The target is a HEAT repeat domain-containing protein from Hymenobacteraceae: MTTAEFQALLTEGKPKSKGHADEAALFILENGEDLLAALWPCLFDLNPGVRSRAAHVVEAVAKKQPSWFKPYQNEILENLALPELDPAFYFFIPSLLGLLHWSDEEVPTVVDRLQYWLQYLDHQFVKVFCLQSLTDLARQQPWLKQEVEELMHHHMAKGGKAINARGRMLLKILAKL

The starting design is a 79-residue minibinder: SPLNDDEKSQAEFEIAVAEEMIEVLEDPDANQDTYFFVRRILKPFGLPELMEMFDTFDDKSLIAELKKMIKEKKKRKAE

The predicted pose of the binder on its target:
Amino acid sequence: MTTAEFQALLTEGKPKSKGHADEAALFILENGEDLLAALWPCLFDLNPGVRSRAAHVVEAVAKKQPSWFKPYQNEILENLALPELDPAFYFFIPSLLGLLHWSDEEVPTVVDRLQYWLQYLDHQFVKVFCLQSLTDLARQQPWLKQEVEELMHHHMAKGGKAINARGRMLLKILAKL
Amino acid sequence: SPLNDDEKSQAEFEIAVAEEMIEVLEDPDANQDTYFFVRRILKPFGLPELMEMFDTFDDKSLIAELKKMIKEKKKRKAE
Repeated sequence: MTTAEFQALLTEGKPKSKGHADEAALFILENGEDLLAALWPCLFDLNPGVRSRAAHVVEAVAKKQPSWFKPYQNEILENLALPELDPAFYFFIPSLLGLLHWSDEEVPTVVDRLQYWLQYLDHQFVKVFCLQSLTDLARQQPWLKQEVEELMHHHMAKGGKAINARGRMLLKILAKL
Repeated sequence: SPLNDDEKSQAEFEIAVAEEMIEVLEDPDANQDTYFFVRRILKPFGLPELMEMFDTFDDKSLIAELKKMIKEKKKRKAE
């Protein structure tokens, strides 16, 4: 399956639906990691529906096979280090950062960007995703626990209903680490 | 049976998500990227009811169903 074939598949469906994203994810999982190279350009498609559905595909694959994403992790890190993130990255980055494995050397860049979004974005759900990803990282690297708990309390104190509701759940997870 | 603390927290989160989505759907200036971003980022939180609703209903029906879900979850949480 080529990039053009993925693009055509992910164009289909109701404008605000996931379309065939679950089917595309299952196809990649069944047929191997090389298909990610064909899917990856769809994350940057001019059509926002294709971008969103490709992000759904990437997340679904990453939950099952995070090691398949190793070839793309340097590209992700390079974009995270830029002063401004490419807008195309907003569709998949907040959740993906917590799903992938990062080395101890790479973690500071990931944490710094998540904290930057928590502090400066006026979007409650981006902030909720950042807190979720920080918690997922702390599950993988337990030495992050105390810092993530402090960030959680700090942003819950000035956050809205969604941040506080999810934050209470995430604090229970962190307490058990 | 009454909701435990974890179920109450999950219901509060689902209500907050549903309320934010209604605001996006009712905003005549909202664009497709805003809508897809909000919808897309909800999957990792294990919100299958909301995802099914987003795939099932058109925008007007979706708003009505979200409002119904909010009322039902608020009643359930208060029990």

The site is mostly helical. Binder helix 1 lies against target Phe125, Val128 and the stretch from Lys161 to Lys172. Binder helix 2 crosses the target's aromatic residues Phe91, Phe125 and Phe129, and also reaches its helix from Pro48 to Glu59 and its loop around Lys16. All structures and outcomes here are computed, so each verdict reflects a predicted interface and not a measurement of binding. Each change is made to the working design, the best one so far, and judged against it.

## Design 1: position 36

With asparagine in place of binder Phe36, predicted affinity is about the same. The phenylalanine, on helix 2, rests against target Lys16, Pro48, Gly49 and Ser52, whereas asparagine only grazes Ser52. The ring apparently contributes less than its contacts suggest. The starting sequence remains the working design.

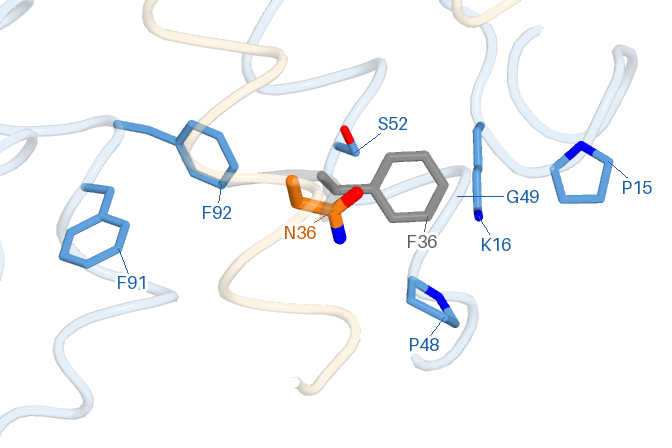
Asparagine (orange) in place of binder Phe36 (gray), with target residues including Lys16, Pro48, Gly49 and Ser52 in blue. In every panel, a dashed line is a polar contact in that particular model; only those that persist from model to model count as bonds in the text.

## Design 2: position 45

Arginine in place of binder Phe45 is predicted to impair binding. This helix 2 ring sits among target Val128, Phe129, Gln132 and Arg166. Arginine retains Phe129 and Gln132, and adds a salt bridge to target Asp136 and a hydrogen bond to the backbone of Ser95, but gives up Val128 and Arg166. The polar bonds probably cannot repay the lost packing and the cost of putting a charge in a partly nonpolar pocket. Phe45 stays.

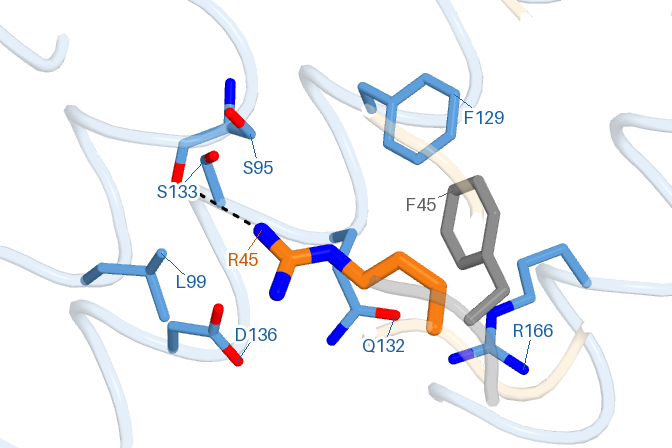
Arginine in place of binder Phe45, with target Ser95, Phe129, Gln132, Asp136 and Arg166.

## Design 3: position 37

Isoleucine in place of binder Phe37 leaves predicted affinity essentially level. From helix 2, the ring reaches target Tyr90, Phe91, His123 and Val126; the smaller side chain reaches only Tyr90. Elsewhere, binder Arg40 gains contact with target Phe91, while the losses include the salt bridge from binder Glu19 to target Lys161. The contacts do not explain why this costs so little. The change is not kept.

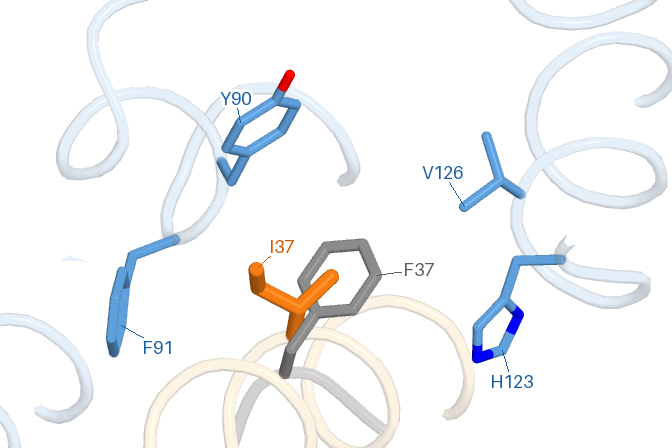
Isoleucine in place of binder Phe37, with target Tyr90, Phe91, His123 and Val126.

## Design 4: position 13

With serine in place of binder Phe13, predicted affinity falls sharply. Phenylalanine extends from helix 1 to target Val128, Ala162 and Arg166. The serine variant cannot be placed reliably on the target, so its contacts are unknown. A small polar group presumably fails to fill the space that the ring occupies. Phe13 is retained.

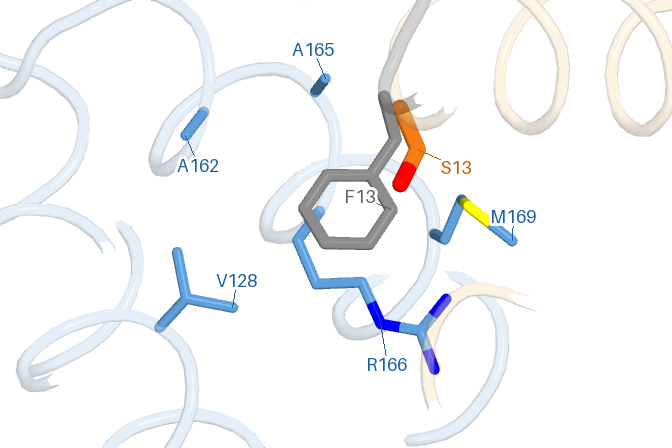
Serine in place of binder Phe13, with target Val128, Ala162, Ala165, Arg166 and Met169.

## Design 5: position 20

With tyrosine in place of binder Glu20, predicted affinity rises greatly. Glutamate, on helix 1, lies against target Phe125, a poor partner for a charged group. Tyrosine contacts both Phe125 and target His123 and forms a hydrogen bond to the histidine. Among other shifts, binder Phe13 now reaches target Phe125 too. The likely advantage is a ring with a polar tip, which suits both of these target residues. This becomes the working design.

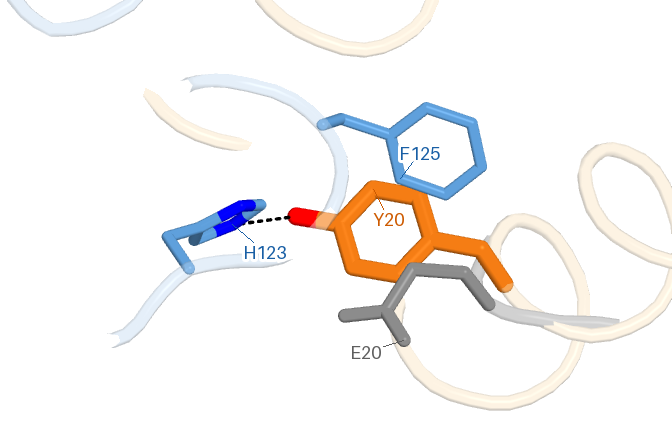
Tyrosine in place of binder Glu20, with target His123 and Phe125.

## Design 6: position 13

The design with asparagine in place of binder Phe13 is predicted to bind more weakly. Contacts with target Phe125, Val128, Ala162 and Arg166 give way to contact with Ala165 alone, and some distant contacts rearrange. As with serine, the probable cause is a side chain too short and polar to cover this patch. The working design keeps phenylalanine.

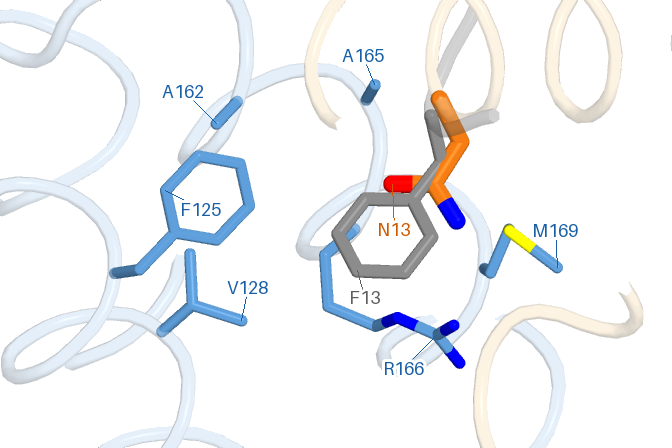
Asparagine in place of binder Phe13, with target Phe125, Val128, Ala162, Ala165 and Arg166.

## Design 7: position 37

For tyrosine in place of binder Phe37, the predicted effect is neutral. In the working design, phenylalanine touches target Phe91 and His123. Tyrosine holds on to Phe91 but exchanges His123 for target Pro87, hydrogen bonding to its backbone. The exchange seems roughly even, and Phe37 stays.

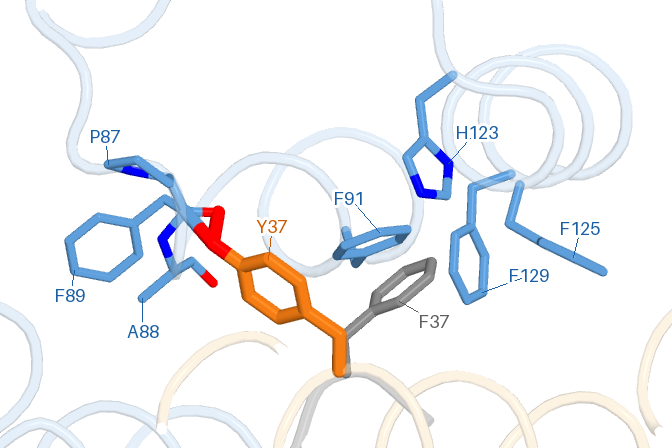
Tyrosine in place of binder Phe37, with target Pro87, Phe91 and His123.

## Design 8: position 20

Isoleucine in place of binder Tyr20 is predicted to impair binding severely. It still meets target Phe125, but both the packing and the hydrogen bond with target His123 disappear. Glutamate also reaches only Phe125, which suggests that engaging His123 matters and that a nonpolar side chain alone is insufficient. These variants do not separate the ring's contribution from the hydroxyl's. Tyr20 is retained.

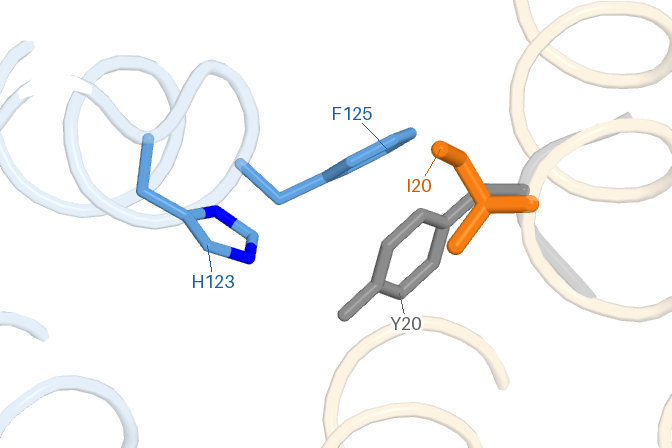
Isoleucine in place of binder Tyr20, with target His123 and Phe125.

## Design 9: position 57

Glutamate in place of binder Phe57 makes little difference to predicted affinity. This loop residue hydrogen bonds to target Lys16 through its backbone, while glutamate makes only marginal contact there. The ring itself does not lie against the target, which may be why such different chemistry is tolerated. The change is set aside.

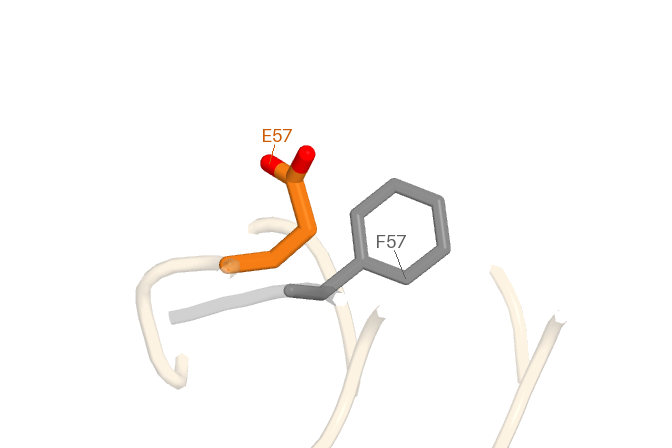
Glutamate in place of binder Phe57, with no target residue near enough to be drawn.

## Design 10: position 17

With isoleucine in place of binder Val17, predicted affinity holds steady. Both branched side chains lean from helix 1 onto target Phe125, so the extra carbon finds no new partner. Binder Ile41 loses contact with target Phe129, and binder Lys43 its salt bridge to target Asp22, without evident net cost. Val17 stays.

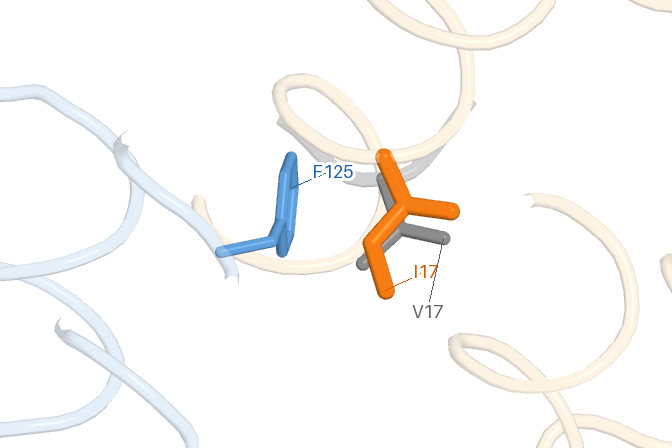
Isoleucine in place of binder Val17, with target Phe125.

## Design 11: position 45

The design with leucine in place of binder Phe45 is predicted to bind about as tightly. Leucine preserves the packing with target Val128, Phe129 and Arg166, loses Gln132, and adds a backbone hydrogen bond to Arg166. Taken with the arginine result, this suggests that the pocket needs nonpolar bulk but not necessarily a ring. The working design is unchanged.

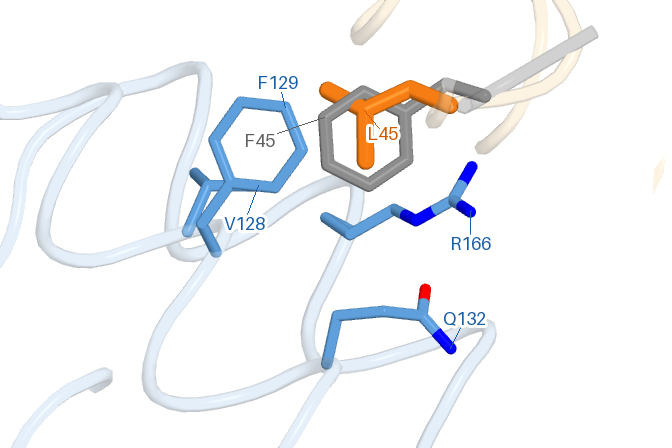
Leucine in place of binder Phe45, with target Val128, Phe129, Gln132 and Arg166.

## Design 12: position 32

Arginine in place of binder Gln32 has no clear effect on predicted affinity. Either residue, early in helix 2, rests against target Pro48. The added charge forms no salt bridge, so it probably has little to offer here. Gln32 is retained.

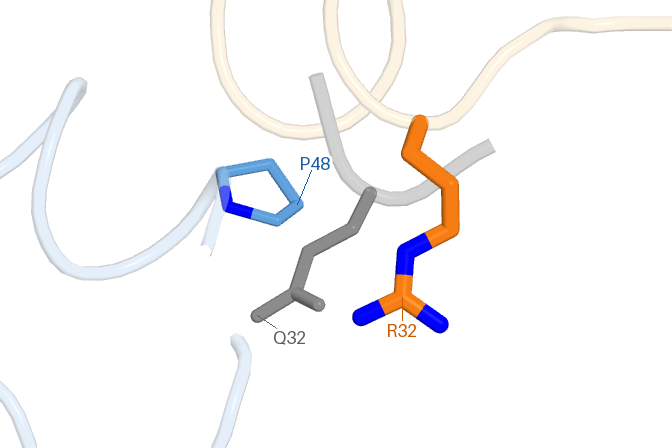
Arginine in place of binder Gln32, with target Pro48 and the old binder superimposed on the new pose.

## Design 13: position 43

With alanine in place of binder Lys43, predicted affinity increases. Lysine, on helix 2, forms a salt bridge with target Asp22 and lies against target His56, to which it also hydrogen bonds. Alanine merely brushes His56, so the contacts do not explain the gain. Possibly the lysine's bonds fail to repay the cost of immobilizing it and stripping away its water, or alanine steadies the helix. Ala43 joins Tyr20 in the working design.

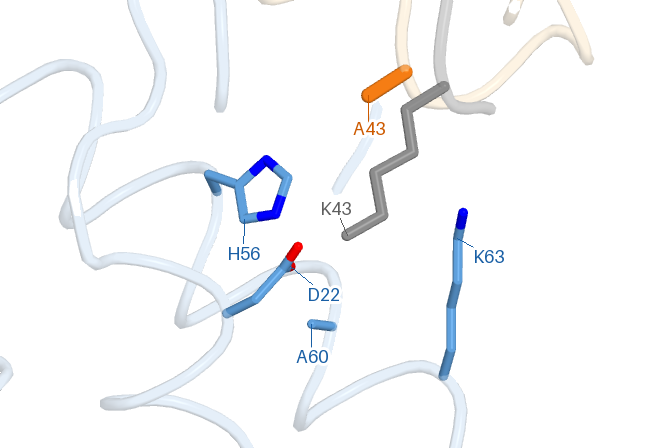
Alanine in place of binder Lys43, with target Asp22, His56, Ala60 and Lys63.

## Design 14: position 41

Valine in place of binder Ile41 leaves predicted affinity about where it is. Both side chains reach from helix 2 to target Phe125 and Phe129, so the shorter one appears sufficient to meet these rings. New contacts elsewhere, including those from binder Asp55 to target Ser17 and Lys18, bring no clear benefit. Ile41 stays.

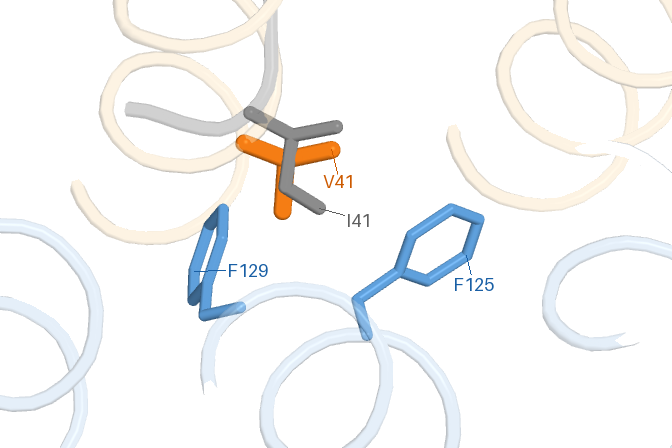
Valine in place of binder Ile41, with target Phe125 and Phe129.

## Design 15: position 45

Tyrosine in place of binder Phe45 is predicted neither to improve nor to impair binding. Its ring meets the same target residues, Val128, Phe129, Gln132 and Arg166, and its hydroxyl gains no hydrogen bond to the target. Like leucine, it seems to supply the uncharged bulk that suits this pocket. The change is not carried forward.

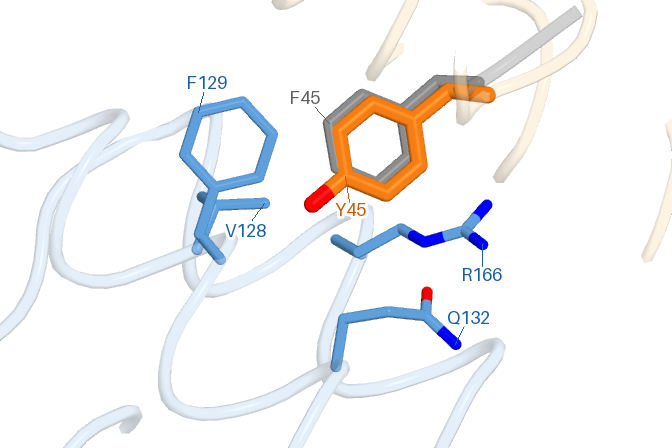
Tyrosine in place of binder Phe45, with target Val128, Phe129, Gln132 and Arg166.

## Design 16: position 16

For phenylalanine in place of binder Ala16, the predicted effect is strongly negative. Alanine, on helix 1, fits against target Lys161 and Ala162. The ring keeps both and adds target Ala165, but binder Glu19 loses its salt bridge to Lys161. That bridge also disappears in design 3 with little consequence, so crowding between closely spaced helices is the likelier cause. Ala16 is retained.

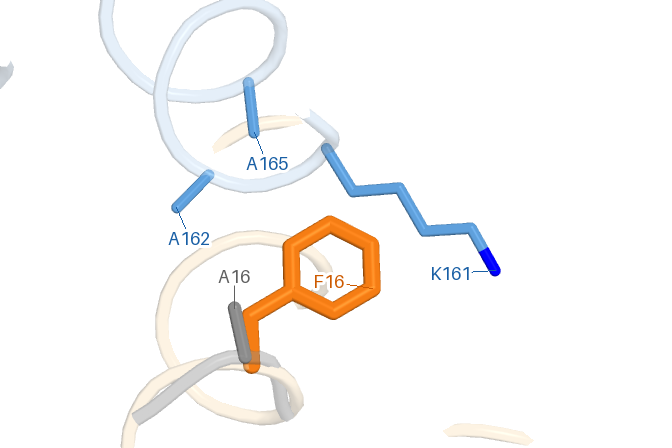
Phenylalanine in place of binder Ala16, with target Lys161, Ala162 and Ala165.

## Design 17: position 44

Histidine in place of binder Pro44 is predicted to improve binding. In the working design, proline touches target Phe129. Histidine keeps that contact, extends to target Leu99 and Glu59, and hydrogen bonds to the glutamate. A polar ring plausibly suits this boundary between nonpolar and acidic surface, and removing proline may also relax helix 2. The gain comes although binder Arg40 loses its hydrogen bond to target Ser95, and binder Phe36 its contact with target Pro15. His44 is kept.

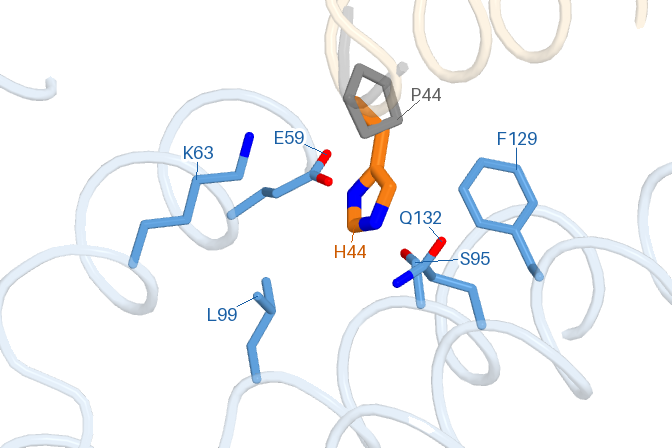
Histidine in place of binder Pro44, with target Glu59, Ser95, Leu99 and Phe129.

## The resulting design

Design 17 is the best overall, combining tyrosine in place of Glu20, alanine in place of Lys43 and histidine in place of Pro44. Its interface is modelled with confidence, and it is predicted to bind far more tightly than the start.

Its sequence is: SPLNDDEKSQAEFEIAVAEYMIEVLEDPDANQDTYFFVRRILAHFGLPELMEMFDTFDDKSLIAELKKMIKEKKKRKAE

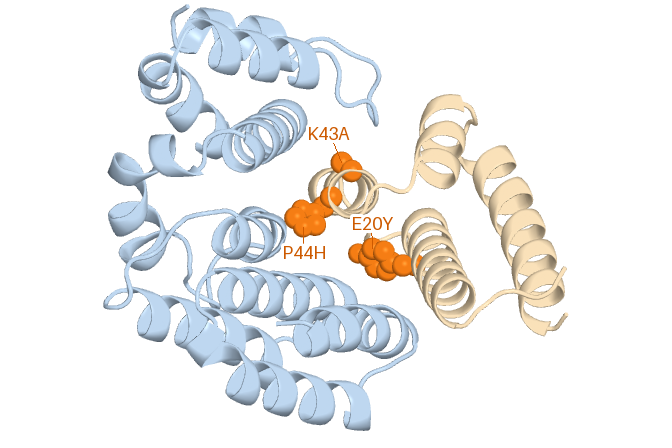
The whole final complex, with the target in pale blue, the binder in pale orange and the side chains that differ from the start as orange spheres.

## What this target wants

On binder helix 1, the predictions favor two aromatic residues with a small one between them. Phe13 covers target Phe125, Val128 and Arg166, Tyr20 engages target His123 and Phe125, and Ala16 fits close to target Lys161 and Ala162.

On binder helix 2, they favor uncharged bulk at position 45, where phenylalanine, leucine and tyrosine serve about equally against target Val128, Phe129 and Arg166. Histidine is preferred to proline at binder position 44, beside target Glu59 and Leu99, and alanine to lysine at 43. Binder positions 17 and 41 accept either valine or isoleucine against the target's aromatic patch. Binder positions 32, 36, 37 and 57 tolerate the changes tried, though each is tested only singly.

In the binder, the predictions argue against small polar residues at 13, a bulky ring at 16, glutamate or isoleucine at 20, and arginine at 45. They also caution against choosing a residue for its salt bridge alone: predicted affinity falls when position 45 gains one and rises when position 43 loses one.